Recognition of a Slackia toxin by a helical minibinder

A phenylalanine lies on a strand near the N terminus of the target, a toxin from Slackia. Around it, neighbouring strands and a helix rich in charged side chains complete the site addressed by an 88-residue minibinder. Every structure and outcome described here is computed, and none rests on a measured affinity.

Target sequence: MAKHKDKGRFRLIRGEKIPNEYLEDSKIRFEYDPRKSNQDMEKHGIDFEEAQALWGDPRKLEMHSEYKGEYRFAVIGNLSDGLWVAIATYRGEIVRIISVRKAARKEVAFYDREIYRIGI

Starting binder sequence: MEEEFLELNREDAAEVGIEERTLREVIRSVLSVVGEYPDLSEEVRREVVNRGIDVAWMLHIMGVRDAEELAEVAAEFARKRLEEERRQ

Predicted starting complex, target first:
């Protein structure tokens, strides 16, 4: 495999300004491994069905990366009990949720700083 | 400075599975870059170390596990930020 120095393109994408009906839009299609969803439910108190609500948070931040030909992104956003992090990828137009957990202390700090910096 | 940043980040890094040796390598690489900018204030240099750690952190949670890769990207980010600070 060729060595690539421009690795880990790190792009921060803030939540889009979306009408309320888009925030409840069922057009986003999700998939996931049910065993992983159950594992994360046991460890963190959320399954991947509930986590889909993160994509409806107008204050979410998305961070995107491509590494060794694999594309992944993280969504940091709000649910009823605080800030959560989901790791996902795309399968065509389908969002594949890989893992979900509560935001760690440093991730909350990161989120707060970035929201302030970008003004949403 | 290396040991200070390591202590400040050790518990948080462990929570998300960043090995201590990886965290140390990231910090060491960013500090090496920061050391090339003695003309900038200590406050700015320390801020950039923290921002470099942030970049490595986010790449890690998205699946990047190679310590050298994390350290390299963090150092590249730090250098870019320091050059921006040098210009104003």
């Amino acid at each position: 495999m060729a060595k690539h120095k421009d690795k880990g393109r790190f792009r921060l994408i803030r939540g889009e300004k979306i009408p309320n009906e888009y925030l409840e839009d069922s057009k986003i299609r999700f998939e996931y491994d049910p065993r992983k969803s159950n594992q994360d439910m046991e460890k963190h108190g959320i399954d991947f069905e509930e986590a889909q609500a993160l994509w409806g948070d107008p204050r979410k931040l998305e961070m995107h990366s491509e590494y060794k030909g694999e594309y992944r992104f993280a969504v940091i956003g709000n649910l009823s009990d605080g800030l959560w992090v989901a790791i996902a990828t795309y399968r065509g137009e389908i969002v594949r949720i890989i893992s979900v957990r509560k935001a760690a202390r440093k991730e909350v700090a990161f989120y707060d700083r970035e929201i302030y910096r970008i003004g949403i | 400075m290396e040991e200070e940043f390591l202590e400040l980040n050790r518990e948080d890094a462990a929570e998300v599975g960043i090995e201590e040796r990886t965290l140390r390598e990231v910090i060491r690489s960013v500090l090496s870059v920061v050391g090339e900018y003695p003309d900038l204030s200590e406050e700015v240099r320390r801020e950039v170390v923290n921002r470099g750690i942030d970049v490595a952190w986010m790449l890690h949670i998205m699946g990047v596990r190679d310590a050298e890769e994390l350290a390299e990207v963090a150092a590249e980010f730090a250098r870019k930020r320091l050059e921006e600070e040098r210009r104003q």

That phenylalanine is target F10. The binder's third helix lies across the strands and the adjoining target helix, while its first helix meets target R105 and K106. A loop and the fourth helix approach target Y67. Each round edits the best binder so far, called the baseline, and edits are carried forward only when they improve on it. Edited residues always belong to the binder, and the partners they touch belong to the target.

Round 1. M62I+E72Q alters a helix 3 methionine that touches target F10, M63, H64, S65, R72, F73 and A74, and a helix 4 glutamate paired with K5. Predicted affinity after these edits is reduced. The binder shifts, I62 reaches only M63, S65 and F73, and the salt bridge disappears. A shorter, branched side chain probably covers the sheet less well, though either edit could contribute.

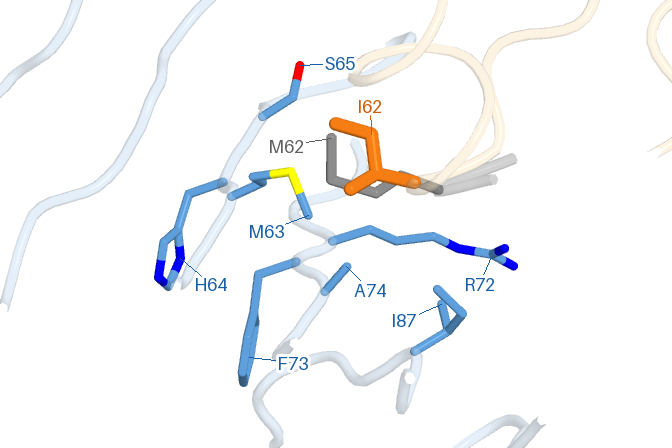
M62I beside target M63, S65, R72 and F73, with the old side chain gray, the new one orange and target residues blue. These views use one predicted model apiece and draw its polar contacts as dashes; a bond that most other predictions lack is treated as absent in the text.

Round 2. R51E+M62V changes the same methionine and reverses the charge of a helix 3 arginine lying against target R113. Following these edits, the target is expected to be bound far worse than by the baseline. No reliable placement emerges, so contacts cannot be assigned. Valine may be too short for the sheet, but its effect cannot be separated from the charge reversal.

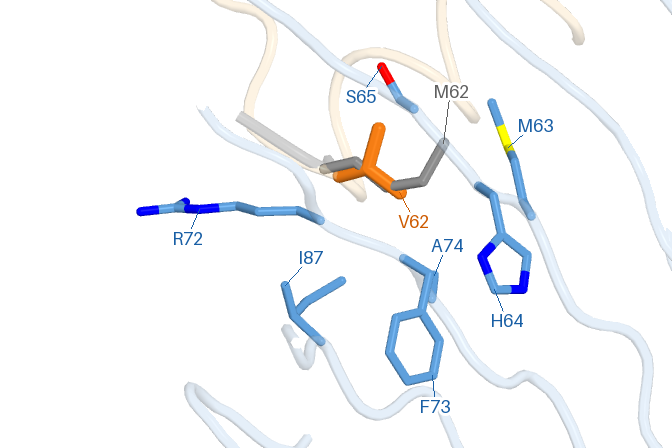
M62V with target M63, H64, S65, R72, F73 and A74.

Round 3. W57Y replaces a helix 3 tryptophan that rests against target K106 and E107 and hydrogen bonds to the latter. The edit likely makes the design a looser binder than the baseline. Tyrosine keeps only K106, and the binder shifts, drawing its V64 away from target Y67. In this setting the larger indole seems better placed to span both helix residues.

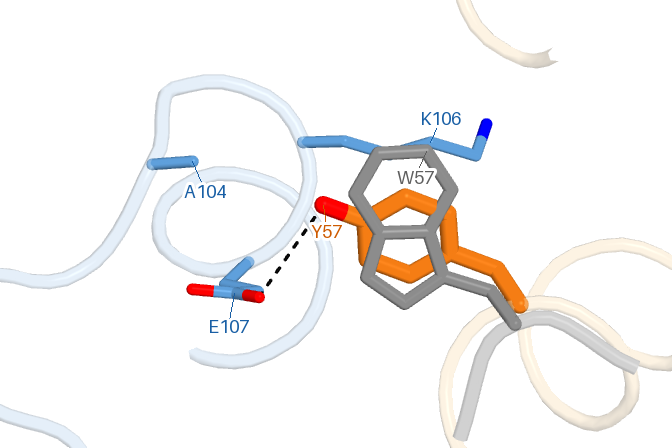
W57Y beside target A104, K106 and E107.

Round 4. E15D+E69D shortens two glutamates, one in helix 1 touching target A104 and one in helix 4 touching Y67. Predicted binding stays about where it was, and the baseline stands. D15 has no stable partner, while D69 stays against Y67 and adds a hydrogen bond. The changes may offset each other, or both may matter little.

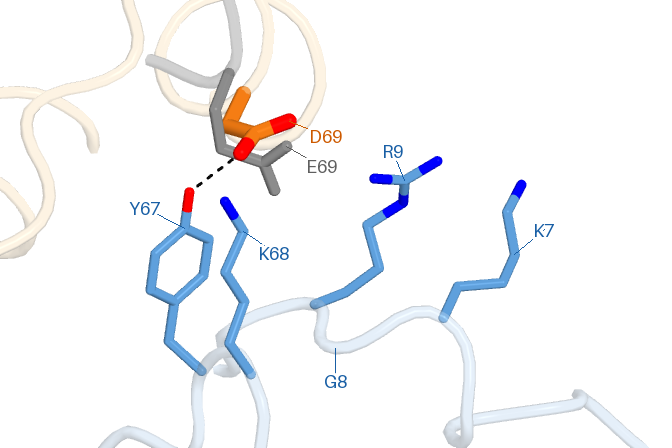
E69D near target G8, R9, Y67 and K68.

Round 5. M62L changes only the methionine that spreads over the target's strands. The computed outcome is a destabilized complex. Leucine retains S65, R72, F73 and A74 but gives up F10, M63 and H64. As with isoleucine and valine, hydrophobicity alone appears insufficient, and the reach of a flexible, unbranched chain probably matters.

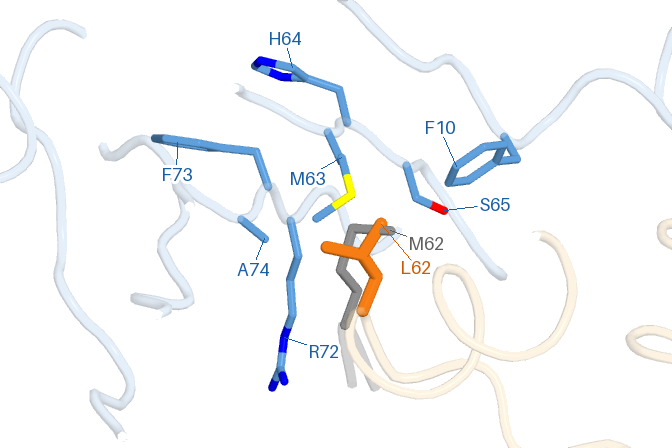
M62L among target F10, M63, H64, S65 and F73.

Round 6. L8V+M58I+E72I+E76I edits three helices. M58 in helix 3 touches target F10, M63 and F110; in helix 4, E72 pairs with K5 and E76 grazes it; L8 in helix 1 has no stable partner. In this variant, the binder's modelled hold is weaker. I58 misses F10, the K5 bridge goes, and binder W57 loses its packing against E107. Reduced coverage at position 58 is one plausible cause among several.

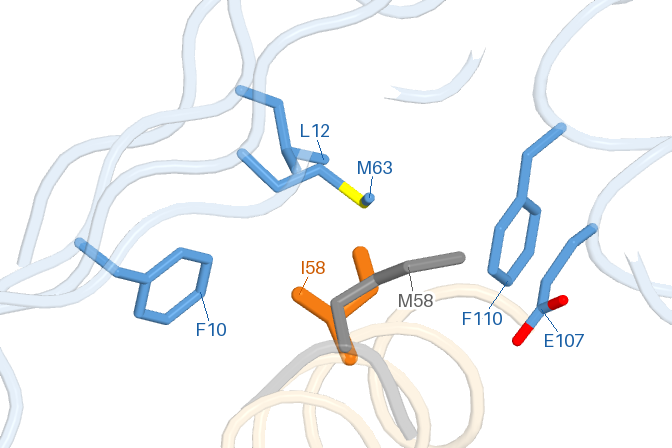
M58I with target F10, M63 and F110.

Round 7. M58F+L59A+V73F+E85Y revisits the methionine touching F10, M63 and F110. Its neighbour L59 skims target S65, while in helix 4 V73 skims K7 and G8 and E85 has no lasting contact. Predicted affinity is improved, and all four edits enter the baseline. F58 keeps the methionine's partners and adds I76 and E107, and binder F73 meets R9. The binder shifts so that its E69 and E72 also pair with R9, while A59 and Y85 hold no steady partners. The ring at 58 plausibly fills the space between sheet and helix more completely, although no edit is isolated.

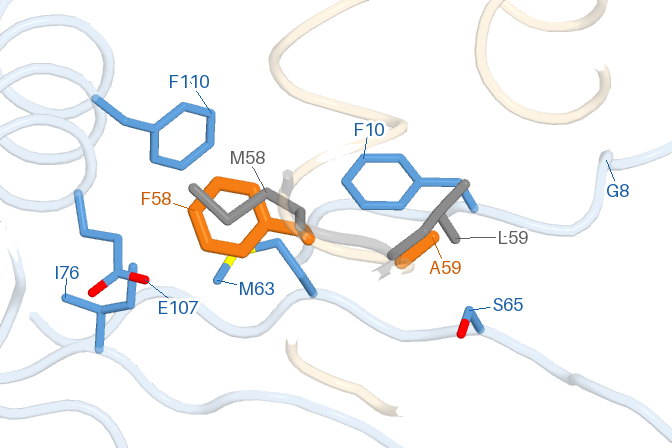
M58F+L59A among target F10, M63, I76, E107 and F110.

Round 8. E47D+N50Q changes two helix 3 residues that lack stable partners. Following these edits, the target should be bound about as well as by the baseline, according to the prediction, and neither is kept. D47 hydrogen bonds to the backbone of I120, and Q50 brushes R113. Polar contacts at the edge of a site may gain little over contacts with water.

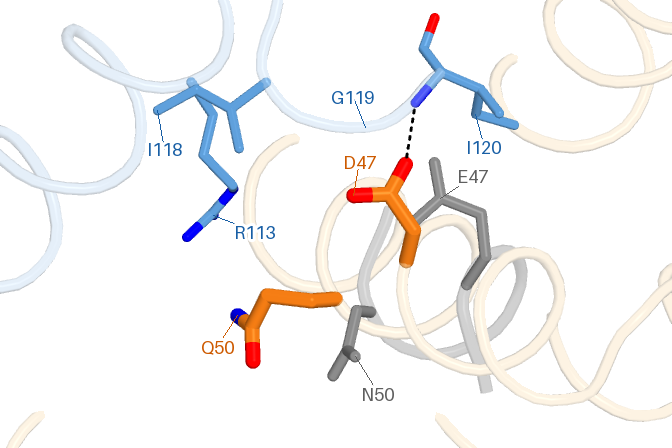
E47D+N50Q near target R113 and I120.

Round 9. D54E+W57Q edits two helix 3 residues facing the target helix. D54 bridges K106 and R113 and touches F110, while W57 engages K106 and E107. The pair likely makes a far looser binder, and the model cannot settle on a docked arrangement. Lengthening the acid may misplace its charge just as removing the indole takes away a broad packing surface.

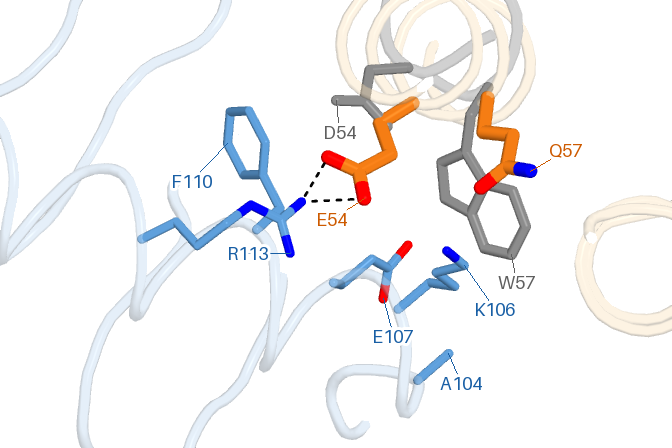
D54E+W57Q with target K106, E107, F110 and R113.

Round 10. W57Y+F77Q replaces that tryptophan again, together with a helix 4 phenylalanine lacking a steady partner. Computed binding stays put, so the baseline is retained. This time Y57 preserves both partners and the E107 hydrogen bond, and Q77 bonds to the backbone of F10. Tyrosine may suit the current pose better than that of round 3, or glutamine may repay its cost.

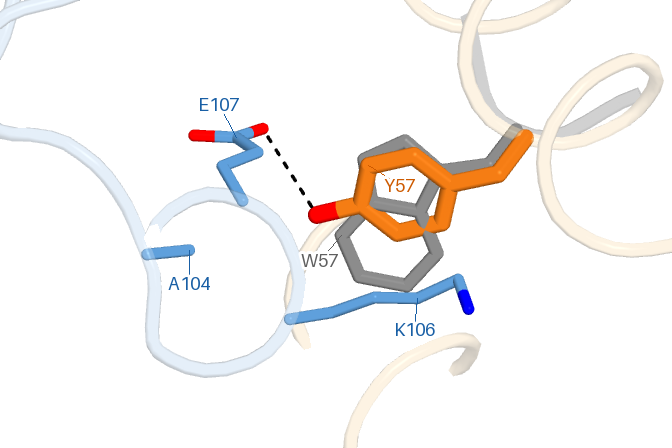
W57Y with target A104, K106 and E107.

Round 11. V64L+R65I alters the loop between helices 3 and 4, where V64 leans on target Y67 and R65 only grazes it. The predicted outcome is a greatly destabilized complex, with no dependable pose to inspect. The loop may not accommodate a larger residue at 64 or a branched hydrophobe at 65, but this is conjecture.

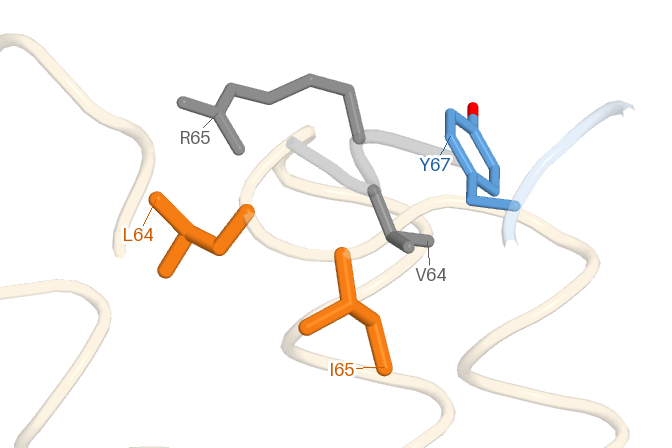
V64L+R65I beside target Y67, with the variant laid onto the earlier design's pose.

Round 12. V55A trims a helix 3 valine that touches target F10. In this variant, the binder's predicted hold is much weaker. Alanine fails to reach F10, the binder shifts, and its W57 loses both packing and hydrogen bonding with E107. New contacts from helix 1 do not compensate. Two methyl groups apparently help seat the whole of helix 3.

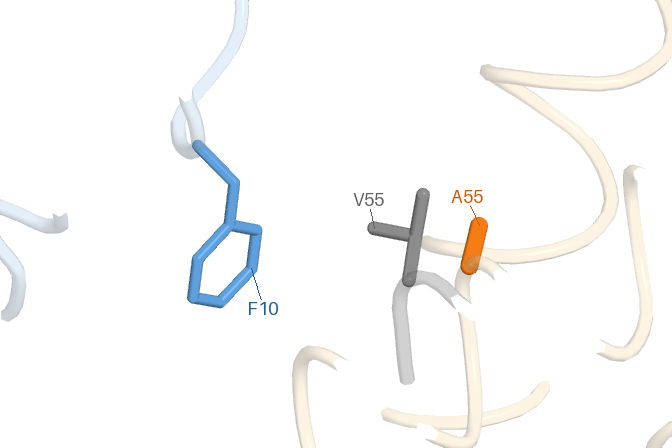
V55A beside target F10.

Round 13. R51F replaces the helix 3 arginine that sits against the similarly charged target R113. Predicted affinity after this edit is improved, and it joins the baseline. F51 lies against L12 and F110. The gain probably combines relief of charge repulsion with an extension of the hydrophobic interface.

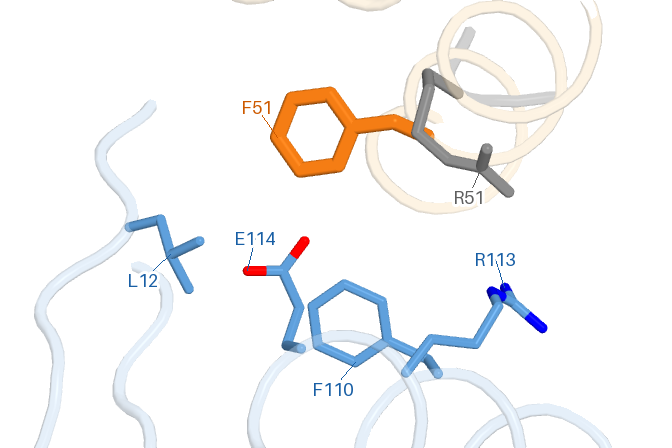
R51F among target L12, F110, R113 and E114.

Round 14. N9L+F51Q+F77L+Y85R changes that new phenylalanine, which touches L12 and F110, and helix 1 N9, which hydrogen bonds to K106. In helix 4, F77 now touches F10 and R11, and Y85 grazes R117. Following these edits, the target is expected to be bound worse than by the baseline. L9 still touches K106, but the other three have no stable partners, and binder R81 loses E114 and R117. Removing two aromatic contacts is a likely contributor.

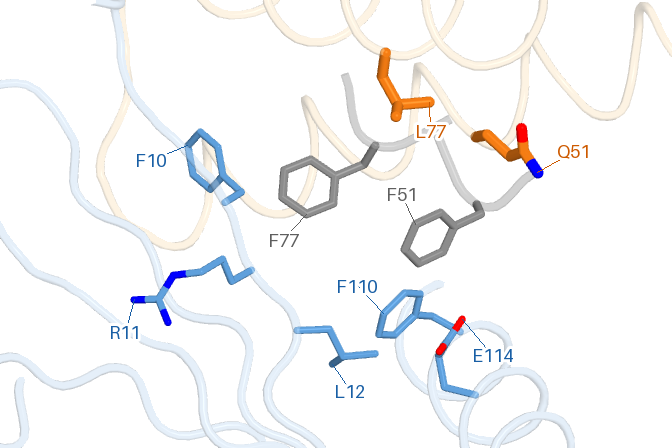
F51Q+F77L with target F10, R11, L12 and F110.

Round 15. D66K reverses the charge of a loop residue in slight contact with target Y67. It likely makes the design a looser binder. K66 finds no lasting partner, and binder M62 loses A74, although binder E69 gains a hydrogen bond to Y67. These small changes do not clearly explain the result.

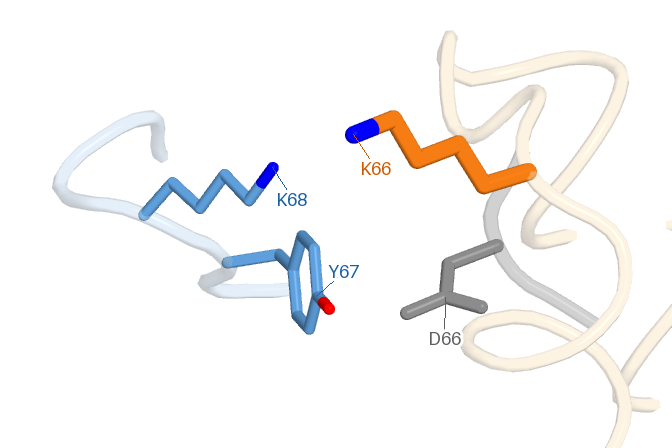
D66K near target Y67 and K68.

Round 16. R81E reverses a helix 4 arginine that pairs with target E114, rests against R117 and lies near R14. Predicted binding goes down sharply. E81 forms a salt bridge with R117, but the E114 pairing is gone and binder E84 loses its own bridge to R117. Although the nearby arginines seem to invite an acid, it may merely compete with E84 while being repelled by target E114.

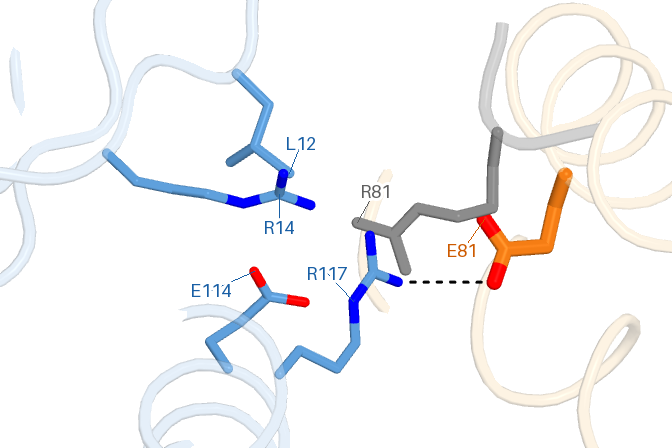
R81E among target R14, E114 and R117.

Round 17. A59L+E76R restores leucine at a helix 3 position where alanine now touches target F10, and replaces a helix 4 glutamate with no steady partner. The computed outcome is a strongly destabilized complex. L59 still touches F10 and R76 skims G8, but binder F51 loses F110 and binder N9 loses K106. Leucine may crowd the interface as it has been repacked since the start, though the arginine could also be responsible.

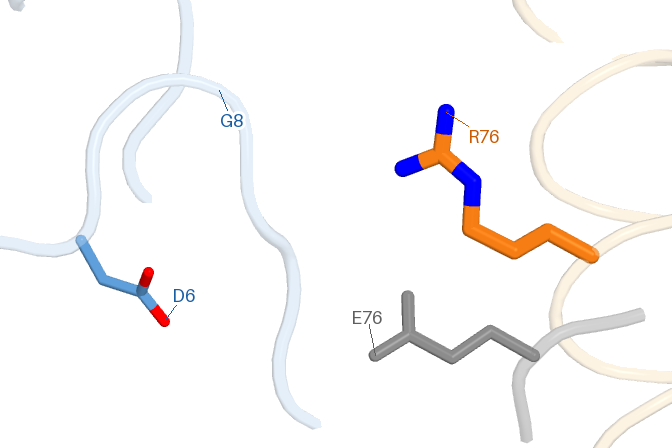
E76R near target D6 and G8.

Round 18. E72R+F77Q changes two helix 4 residues, the glutamate grazing target K7 and the phenylalanine touching F10 and R11. In this variant, the binder's modelled hold is stronger, and both edits are kept. Binder R72 lies along K7 despite their like charges and hydrogen bonds to the backbone of G8. Q77 touches F10 and bonds to its backbone, while binder F73 gains R9 and F10. Satisfying backbone groups along this stretch plausibly helps, but the credit belongs to the pair.

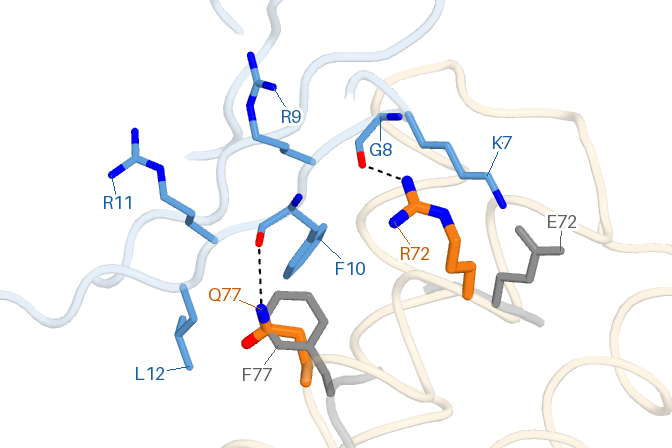
E72R+F77Q along target K7, G8, R9, F10 and R11.

The best design overall carries R51F+M58F+L59A+E72R+V73F+F77Q+E85Y and is predicted to bind far better than the starting design.

Final binder sequence: MEEEFLELNREDAAEVGIEERTLREVIRSVLSVVGEYPDLSEEVRREVVNFGIDVAWFAHIMGVRDAEELARFAAEQARKRLEEYRRQ

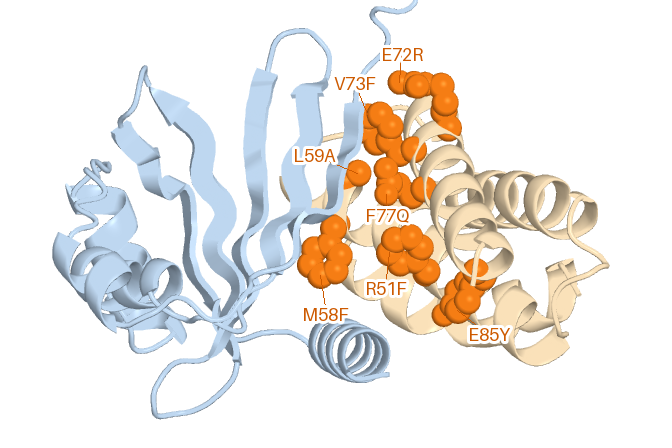
The whole final complex, with the target pale blue, the binder pale orange and side chains that differ from the start as orange spheres.

The predictions favor a closely fitted hydrophobic face on helix 3, covering target F10, L12, M63 and F110. Single edits support phenylalanine over arginine at binder position 51, valine over alanine at 55 and methionine over leucine at 62. Phenylalanine at 58, with a small neighbour at 59 and another ring at 73, is favored as part of a group. Y85 arrives with that group but has no evident role.

Around this core, the predictions favor specifically placed polar groups. Binder D54 pairs with target K106 and R113, binder W57 spans K106 and E107, and binder R81 pairs with E114. Long hydrogen-bonding side chains at 72 and 77 reach the target backbone at G8 and F10. Tyrosine at 57 is tolerated in only one of the two settings tried.

The changes to avoid are shrinking position 55, branching position 62, and reversing the charge at 66 or 81. Combined edits also counsel against disturbing D54 and W57 together, replacing V64 and R65 beside target Y67, or enlarging position 59 alongside an arginine at 76. Above all, the modelled target favors a binder that keeps F10 closely surrounded by side chains of suitable size and shape.